An arginine gives this site its character: it puts a positive charge on a strand whose neighbors are mostly greasy, so a binder here has to satisfy a charge and cover apolar surface at once. The target is a PqqD family protein from Chloroflexota, and the sequence shown may be one domain of it.

Target sequence: MTQSGSTHLSGIPVRVRDTVVARPLREEMVLLDLDSGIYYSLNSLGALIWSHLVRGATPAAIIAAITAEYDVQPEAAAADLQAFVAELRARNLVTESS

The binder is a small helical protein, and the design that every change builds on starts here.

Starting binder sequence: SASSEAARGRRREYYGLASQAAEEGDWEEAERLIEEIEEAGEDSEGLELLKDFVRIFKHLQKRGNAIPEELLRHFKRLLAELEAAA

Structure prediction before any mutation:
């Protein structure tokens, strides 16, 4: 049985919306909400984070993935994660459903 | 080769027609033309995204909703980029 999950950020569950598709486009990834028409382009860091958010990975796992791929400290990776999620939230590409 | 050049010319013509259909708001025709490009052997990440755009536009049009200008600009930009690369 496959279960969808949420990533808990600052104690608030964050879940990607079911209507959002991610499409590769050259070296980027495009997020498109098929219901609302919202469009957002991701760089490689954003694409990495997004792939883990879709799976409901914990923030610790996502931070570890960032530091494994990039030469950054965990604190910087955590800041990058929080900034990215804030951007997705502002664009209504994620939900806070529990 | 002449055959390869003719095929490229045909694909570019289809992109032009798709752009014209989009300008007229004929999303059924735009979808058909984009599918013709795909069947002609073009396999690109952008083509999949074009199909997603048209699905949204058809949905909005059927509901009587306006197509967001920003989304339409992204569609037209992508279409032009793919035409130039064809």
């Amino acid at each position: 049985m496959t279960q969808s999950g949420s990533t808990h950020l600052s104690g608030i569950p964050v879940r990607v919306r079911d209507t959002v598709v991610a499409r590769p486009l050259r070296e980027e990834m495009v997020l498109l909400d098929l219901d609302s028409g919202i469009y957002y382009s991701l760089n490689s860091l954003g694409a990495l984070i997004w792939s883990h958010l879709v799976r409901g990975a914990t923030p610790a796992a996502i931070i570890a993935a960032i530091t494994a791929e990039y030469d950054v400290q965990p604190e910087a990776a955590a800041a990058d994660l929080q900034a990215f999620v804030a951007e997705l939230r502002a664009r209504n590409l994620v939900t806070e459903s529990s | 080769s002449a055959s390869s050049e003719a095929a490229r010319g045909r694909r570019r013509e289809y992109y032009g027609l798709a752009s014209q259909a989009a300008e007229e708001g004929d999303w059924e025709e735009a979808e058909r033309l984009i599918e013709e490009i795909e069947e002609a052997g073009e396999d690109s990440e952008g083509l999949e995204l074009l199909k997603d755009f048209v699905r949204i536009f058809k949905h909005l049009q059927k509901r009587g909703n306006a197509i967001p200008e920003e989304l339409l600009r992204h569609f037209k930009r992508l279409l032009a980029e793919l035409e130039a690369a064809a």

The arginine is the target's R23. Around it lie the target's V21, P24, L25, V30 and L32, with G37 and Y39 on a further stretch of strand and R26, L34, D35 and S36 in loops. The starting binder meets this surface with helices 3 and 4. On helix 3, its D52 forms a salt bridge with R23, L49 packs against R23 and V30, I56 covers L32 and L34, and F53 rests on Y39. On helix 4, its L71 and H74 also meet Y39, while E81 pairs with the target's R26. All of what follows, structures and binding effects alike, is computed; nothing here has been measured.

The first variant carries E48L, on the binder's helix 3. Affinity after E48L is predicted to stand above that of the starting design. Neither the old glutamate nor the new leucine keeps a steady contact with the target, so the contacts don't explain the gain. E48L is carried forward.

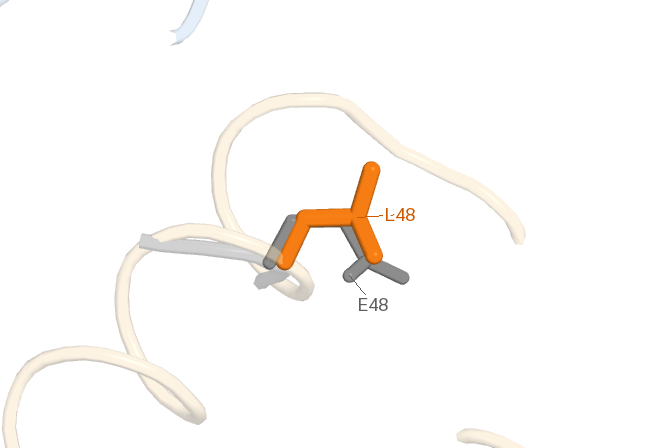
Close-up of E48L, with the old side chain in gray and the new one in orange; target residues would be blue, but none is close enough to be drawn. Throughout, dashed lines are the polar contacts of just the one model drawn; the description keeps to bonds found in a majority of the models.

The next variant joins D52A on helix 3 to E81Q on helix 4. The short version for D52A+E81Q: likely much worse binding. In the best design so far, the binder's D52 bridges to the target's R23 and touches L34, and its E81 bridges to R26. The variant has no reliable predicted placement, so no new contacts can be read. Both mutations remove a negative charge that faces an arginine, which probably hurts, though the pair can't be split here. The best design so far stays in place.

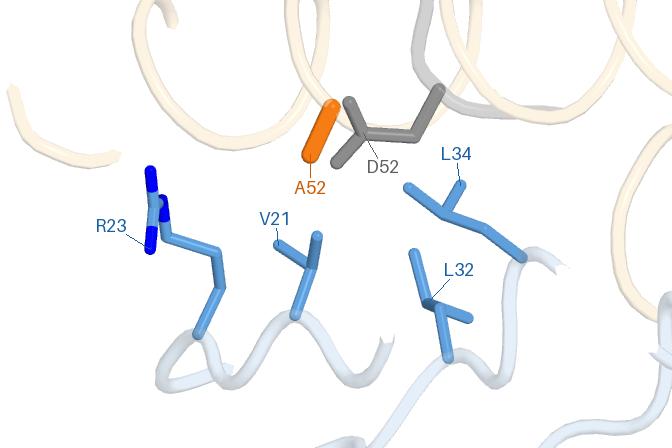
Close-up of D52A, with the target's V21, R23, L32 and L34.

D52Y changes the same helix 3 position by itself. Judged against the best design so far, the D52Y variant's predicted hold on the target is far looser. Again the computed complex is too uncertain to show what the new side chain does. Tyrosine is bulky and carries no charge to offer the target's R23, so losing the salt bridge is a likely reason. With no other mutation present, the large drop belongs to position 52, and D52 is kept.

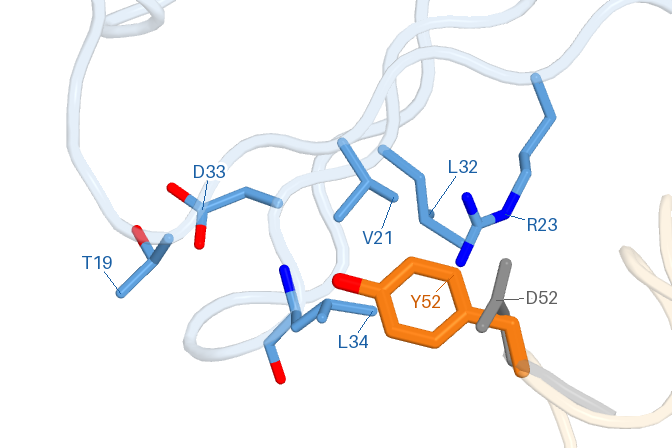
Close-up of D52Y, laid onto the earlier design's pose, with the target's T19, V21, R23, L32, D33 and L34.

L60F sits toward the end of the binder's helix 3. The L60F variant's affinity for the target is estimated to be higher than that of the best design so far. The old leucine only grazes the target's D35, whereas the new phenylalanine packs against S36. Its larger aromatic ring probably covers more of the loop. L60F joins E48L in the best design so far.

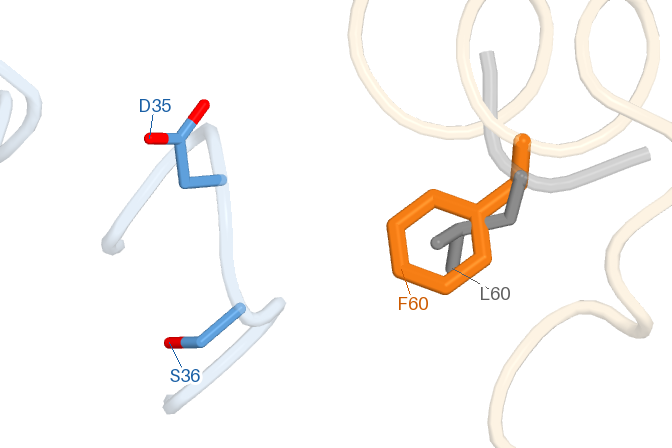
Close-up of L60F, with the target's D35 and S36.

Now I56Q and F60L on helix 3 come together with L71W on helix 4. Note re I56Q+F60L+L71W: the combination is predicted to weaken affinity for the target greatly. Before the change, the binder's I56 covers the target's L32 and L34, F60 packs on S36, and L71 packs on G37 and Y39. Afterward no dependable pose remains. F60L merely restores the earlier leucine, which cost less than this when it was in place, so the other two mutations probably add to the loss: a polar glutamine facing leucines, or a much larger side chain at 71. Which matters more is unresolved, and none is kept.

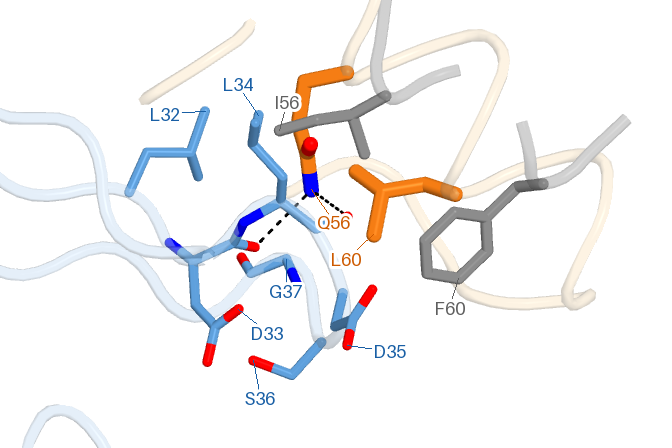
Close-up of I56Q and F60L, with the target's L32, D33, L34, D35, S36 and G37.

F60E tests position 60 alone. Carrying F60E, the complex with the target appears, in the model, far less stable than the best design so far. The binder's phenylalanine packs on the target's S36; with glutamate, the prediction no longer commits to an arrangement. Glutamate gives up the aromatic surface and brings a negative charge toward a loop that already holds the target's D35, a plausible cause. F60 stays.

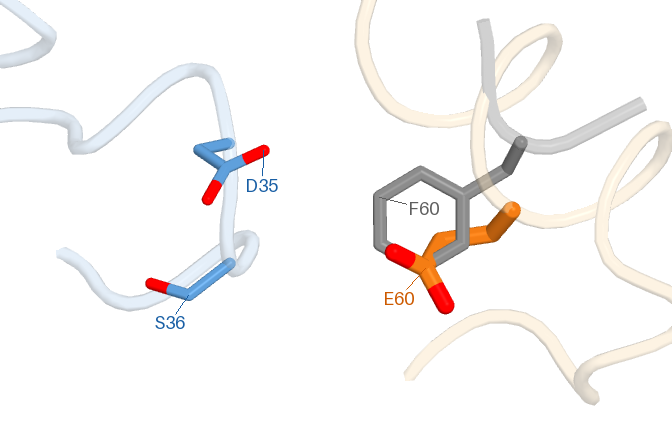
Close-up of F60E, with the target's D35 and S36.

E45F and D52W both lie on helix 3. Predicted affinity after E45F+D52W stands far below that of the best design so far. The binder's E45 packs on the target's P24, and D52 holds its salt bridge with R23; the variant's own contacts are too poorly defined to interpret. Tryptophan, like tyrosine, can't supply the negative charge that R23 meets in aspartate, which probably accounts for part of the drop. What E45F contributes remains unknown. Neither mutation is carried forward.

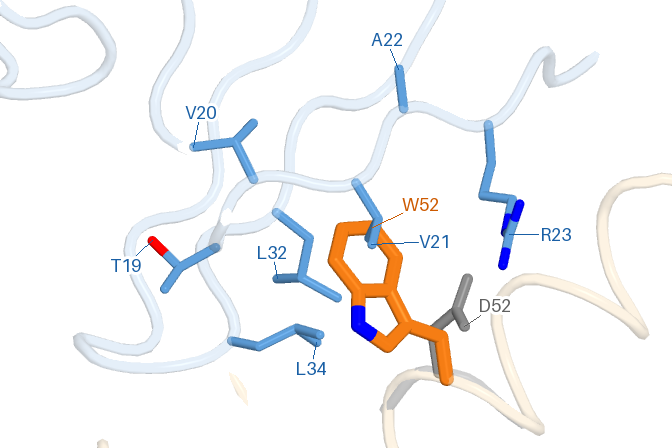
Close-up of D52W, laid onto the earlier design's pose, with the target's T19, V20, V21, A22, R23, L32 and L34.

H74L moves to the binder's helix 4. The short version for H74L: likely worse binding. Histidine packs on the target's Y39, and so does the leucine that replaces it, so the contacts alone don't explain the loss. Leucine does lack histidine's polar character, which may matter beside a tyrosine. H74 stays.

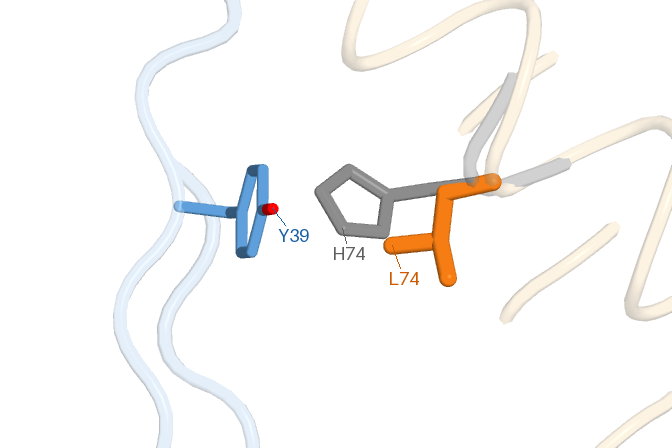
Close-up of H74L, with the target's Y39.

E45D and I56A arrive together on helix 3. Judged against the best design so far, the E45D+I56A variant's predicted hold on the target is firmer. The shorter D45 still packs on the target's P24 and keeps its negative charge. A56 keeps L34 but gives up L32. Elsewhere, the binder's D52 now packs on V21, H59 hydrogen-bonds D35, and F60 reaches G37. The smaller alanine may let neighboring side chains settle closer, though the two mutations aren't separated. Both are carried forward.

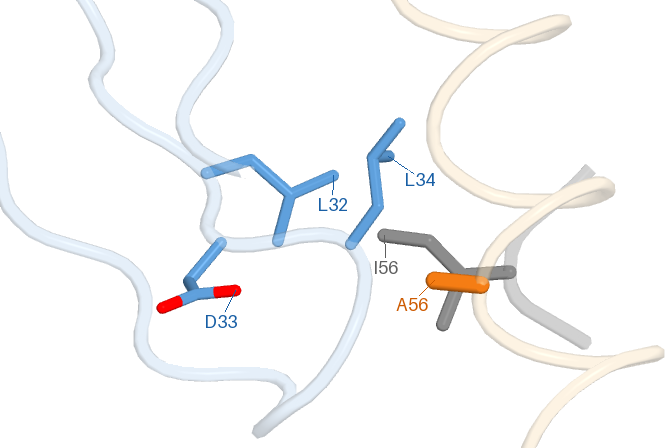
Close-up of I56A, with the target's L32, D33 and L34.

E5P on helix 1 is combined with N65E and A66P in a loop. The affinity of the E5P+N65E+A66P variant is estimated to be higher than that of the best design so far. None of these positions touches the target steadily before or after, and the only change at the interface is a small loss: the binder's H59 no longer packs on D35. The contacts therefore don't explain the gain. Proline restricts the backbone, so a steadier binder is possible, but the mutations aren't tested apart. All of them enter the best design so far.

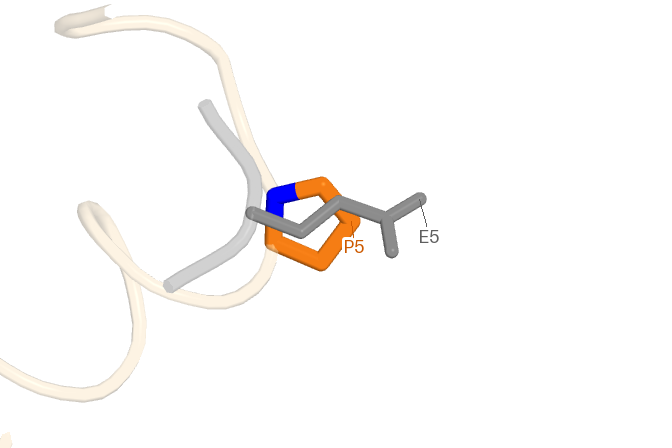
Close-up of E5P, with no target residue close enough to be drawn.

H74F returns to helix 4. Note re H74F: it is predicted to weaken affinity for the target. On paper the new side chain does more, packing on the target's L25 and V30 as well as Y39, and the binder's E70 gains packing and a hydrogen bond with Y39. In exchange, the binder's F53 loses its contact with Y39. Phenylalanine keeps an aromatic ring but, like leucine, lacks histidine's polar character, so that may be what is missed. H74 is retained.

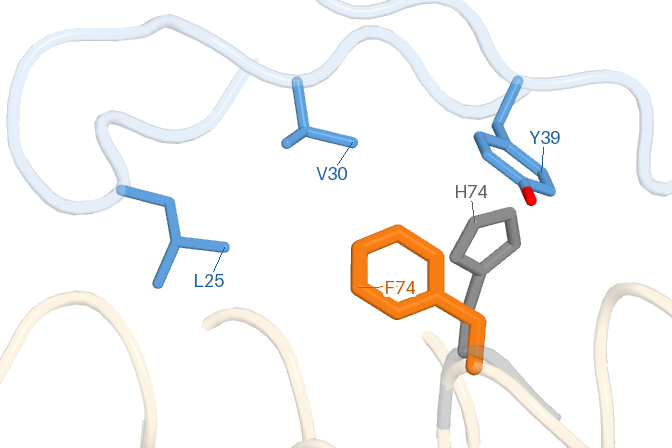
Close-up of H74F, with the target's L25, V30 and Y39.

L78M and E81W are both on helix 4. Carrying L78M+E81W, the complex with the target appears, by prediction, less stable than the best design so far. M78 still packs on the target's L25, just as leucine does. W81 packs on R26 but can't form the salt bridge that E81 makes there. Losing that charge pair is the likelier reason, although the mutations are tested only together. The best design so far is unchanged.

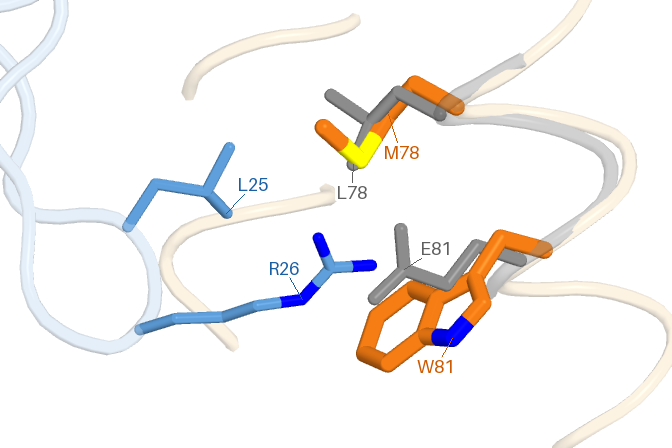
Close-up of E81W and L78M, with the target's L25 and R26.

E81W appears again, this time with G46R on helix 3. Predicted affinity after G46R+E81W stands below that of the best design so far. R46 packs on the target's L25, which glycine only brushes, but the binder's L78 loses its own contact with L25. W81 finds no lasting partner, and the salt bridge to R26 is gone. The lost charge pair again offers a reasonable explanation, with G46R's share unknown. Neither mutation is kept.

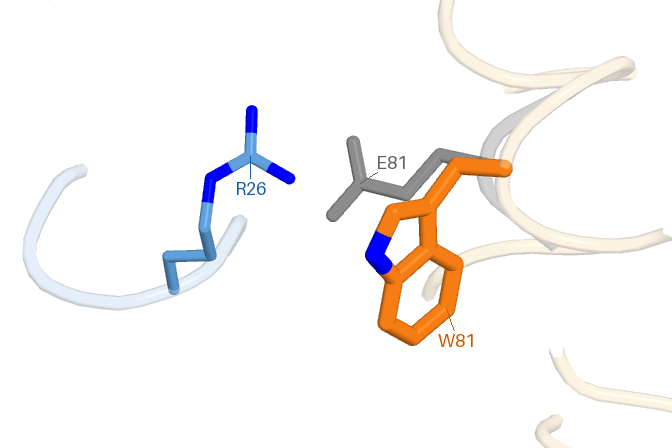
Close-up of E81W, with the target's R26.

D52Y is now tried in the improved background. The short version for D52Y: likely much worse binding, as before. Here the binder's D52 packs on the target's V21 besides bridging to R23, and the tyrosine variant once more yields no pose worth trusting. The same inference holds: an uncharged side chain can't replace the aspartate's pairing with R23. D52 remains.

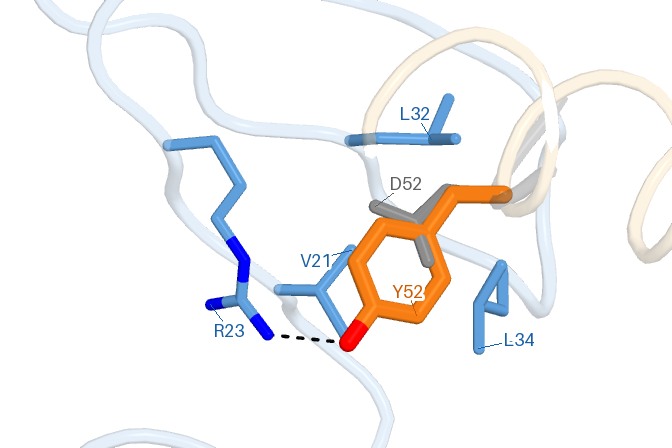
Close-up of D52Y in the later design, with the target's V21, R23, L32 and L34.

H74M puts a flexible, apolar side chain on helix 4. Judged against the best design so far, the H74M variant's predicted hold on the target is looser. Methionine packs on the target's Y39 as histidine does, so contact alone again fails to explain the result. Like leucine and phenylalanine, it lacks histidine's polar character. The histidine is kept.

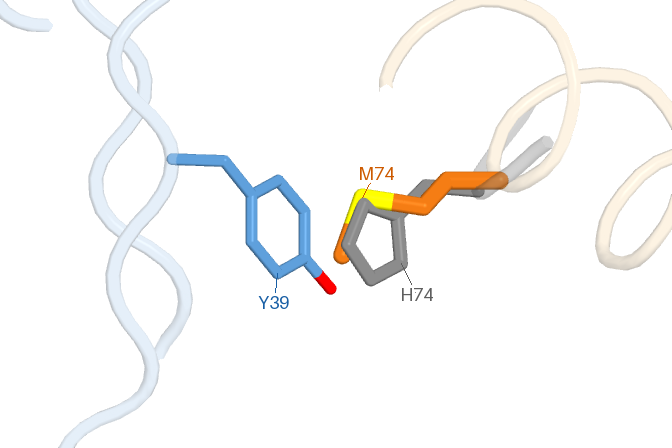
Close-up of H74M, with the target's Y39.

A56L and R63I on helix 3 join L78M on helix 4. The A56L+R63I+L78M variant's affinity for the target is estimated to be far lower than that of the best design so far. Beforehand, the binder's A56 packs on the target's L34, the R63 side chain hydrogen-bonds the backbone of D35, and L78 packs on L25. The new interface can't be modelled with confidence. Isoleucine can't make arginine's hydrogen bond, and leucine restores bulk at 56; either could contribute, but the test doesn't divide the blame. The earlier residues stay.

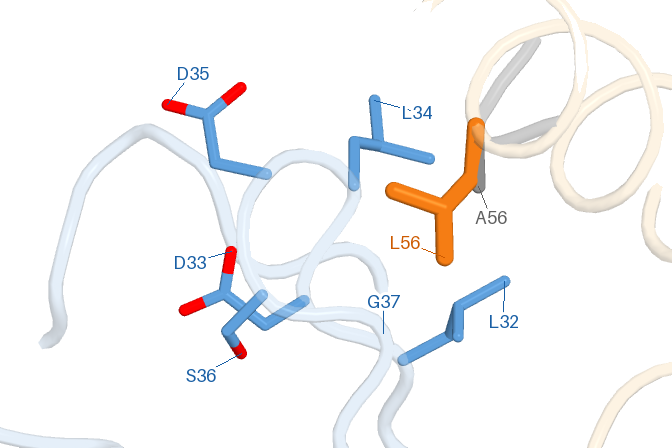
Close-up of A56L, laid onto the earlier design's pose, with the target's L32, D33, L34, D35, S36 and G37.

D45N, F53D and F60N all fall on helix 3. Note re D45N+F53D+F60N: the set is predicted to weaken affinity for the target severely. The binder's D45 packs on the target's P24, F53 on L32 and Y39, and F60 on S36 and G37; no replacement has a dependable position. Swapping two aromatic side chains for small polar or charged ones probably strips away apolar cover, but the individual effects can't be told apart. None is carried forward.

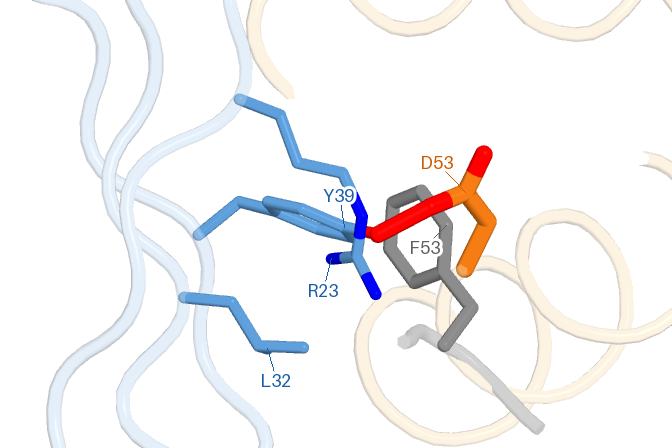
Close-up of F53D, with the target's R23, L32 and Y39.

S3P in a loop is combined with G46A on helix 3 and L71S on helix 4. Carrying S3P+G46A+L71S, the complex with the target appears, in the computation, far less stable than the best design so far. Position 3 has no lasting contact either way, and position 46 still only skims the target's L25. At 71, leucine's packing on L32, G37 and Y39 gives way to a hydrogen bond from the serine side chain to the G37 backbone. The binder's F60 also gains contact with D35. Lost apolar cover at 71 is the clearest candidate, though not an isolated one. L71 stays.

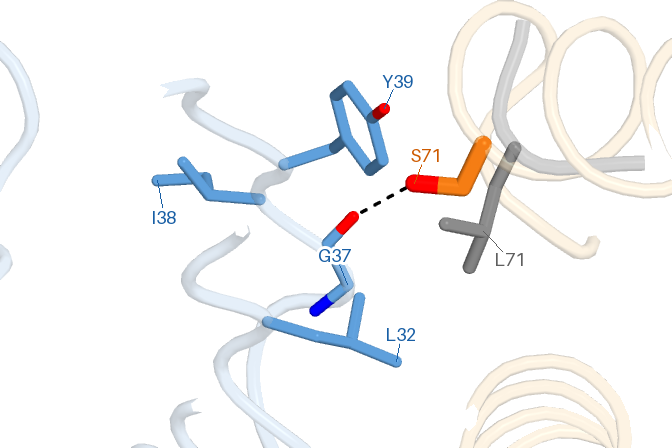
Close-up of L71S, with the target's L32, G37, I38 and Y39.

R55T and A56I on helix 3 come with E81G on helix 4. Predicted affinity after R55T+A56I+E81G stands far below that of the best design so far. R55T removes a positive charge lying near the target's R23, and I56 gains packing on L32 and G37 while keeping L34. Against that, the salt bridge between the binder's E81 and R26 disappears, L48 leaves R23, D52 trades V21 for L34, and H59 loses its hydrogen bond to D35. The lost charge pair and the bulk at 56 may both contribute, but the mutations aren't separated. The best design so far survives unchanged.

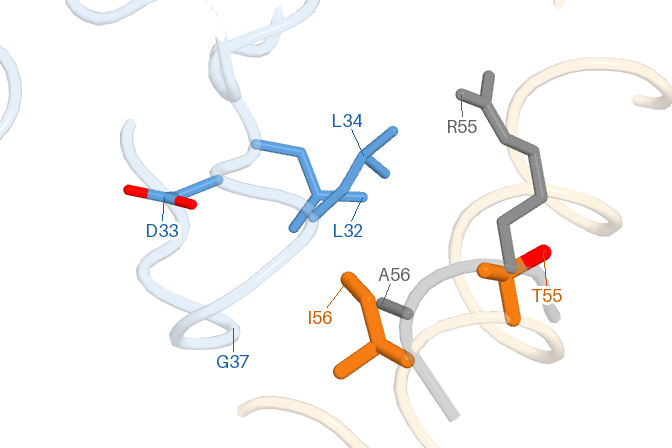
Close-up of A56I and R55T, with the target's L32, D33, L34 and G37.

The best design overall is therefore the one carrying E5P, E45D, E48L, I56A, L60F, N65E and A66P. Its affinity is predicted to be far higher than that of the starting design, and its modelled interface is confident.

Final binder sequence: SASSPAARGRRREYYGLASQAAEEGDWEEAERLIEEIEEAGEDSDGLLLLKDFVRAFKHFQKRGEPIPEELLRHFKRLLAELEAAA

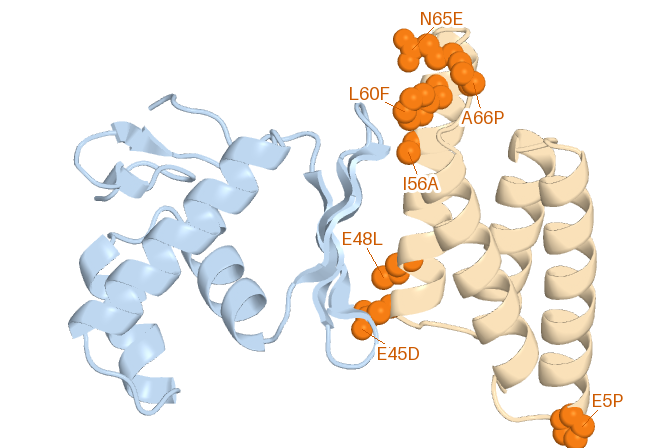
The whole final complex, with the target in pale blue, the binder in pale orange, and the side chains that differ from the start as orange spheres.

What the predictions favor for this target is a helix 3 that pairs charge with apolar cover. Position 52 wants an aspartate facing the target's R23: tyrosine alone fails badly in two backgrounds, and alanine and tryptophan fail in combinations. Position 60 wants a large aromatic side chain against the S36 and G37 loop, since phenylalanine improves on leucine and glutamate is much worse. Position 56 seems to want something small and apolar by L34; glutamine, leucine and isoleucine all appear in poor variants, though always with other mutations. A short acid at 45 is compatible with the best result, but its own effect is unproven. Leucine at 48 helps by itself; it lies against R23 in the final model, although no such contact was steady when it was introduced.

On helix 4, histidine at 74 is favored over leucine, phenylalanine and methionine, even though all of them reach Y39. Leucine at 71 and an acid at 81, facing R26, also look worth keeping, but their replacements were tested only in company. The same caution applies to F53 over L32 and Y39, and to R63 at the D35 backbone. Away from the interface, E5P, N65E and A66P help as a set, for reasons the contacts don't show. The things to avoid are losing the negative charge opposite R23, placing a negative charge at 60, and judging a mutation by added contact alone: H74F gains plenty and is still predicted to bind less well.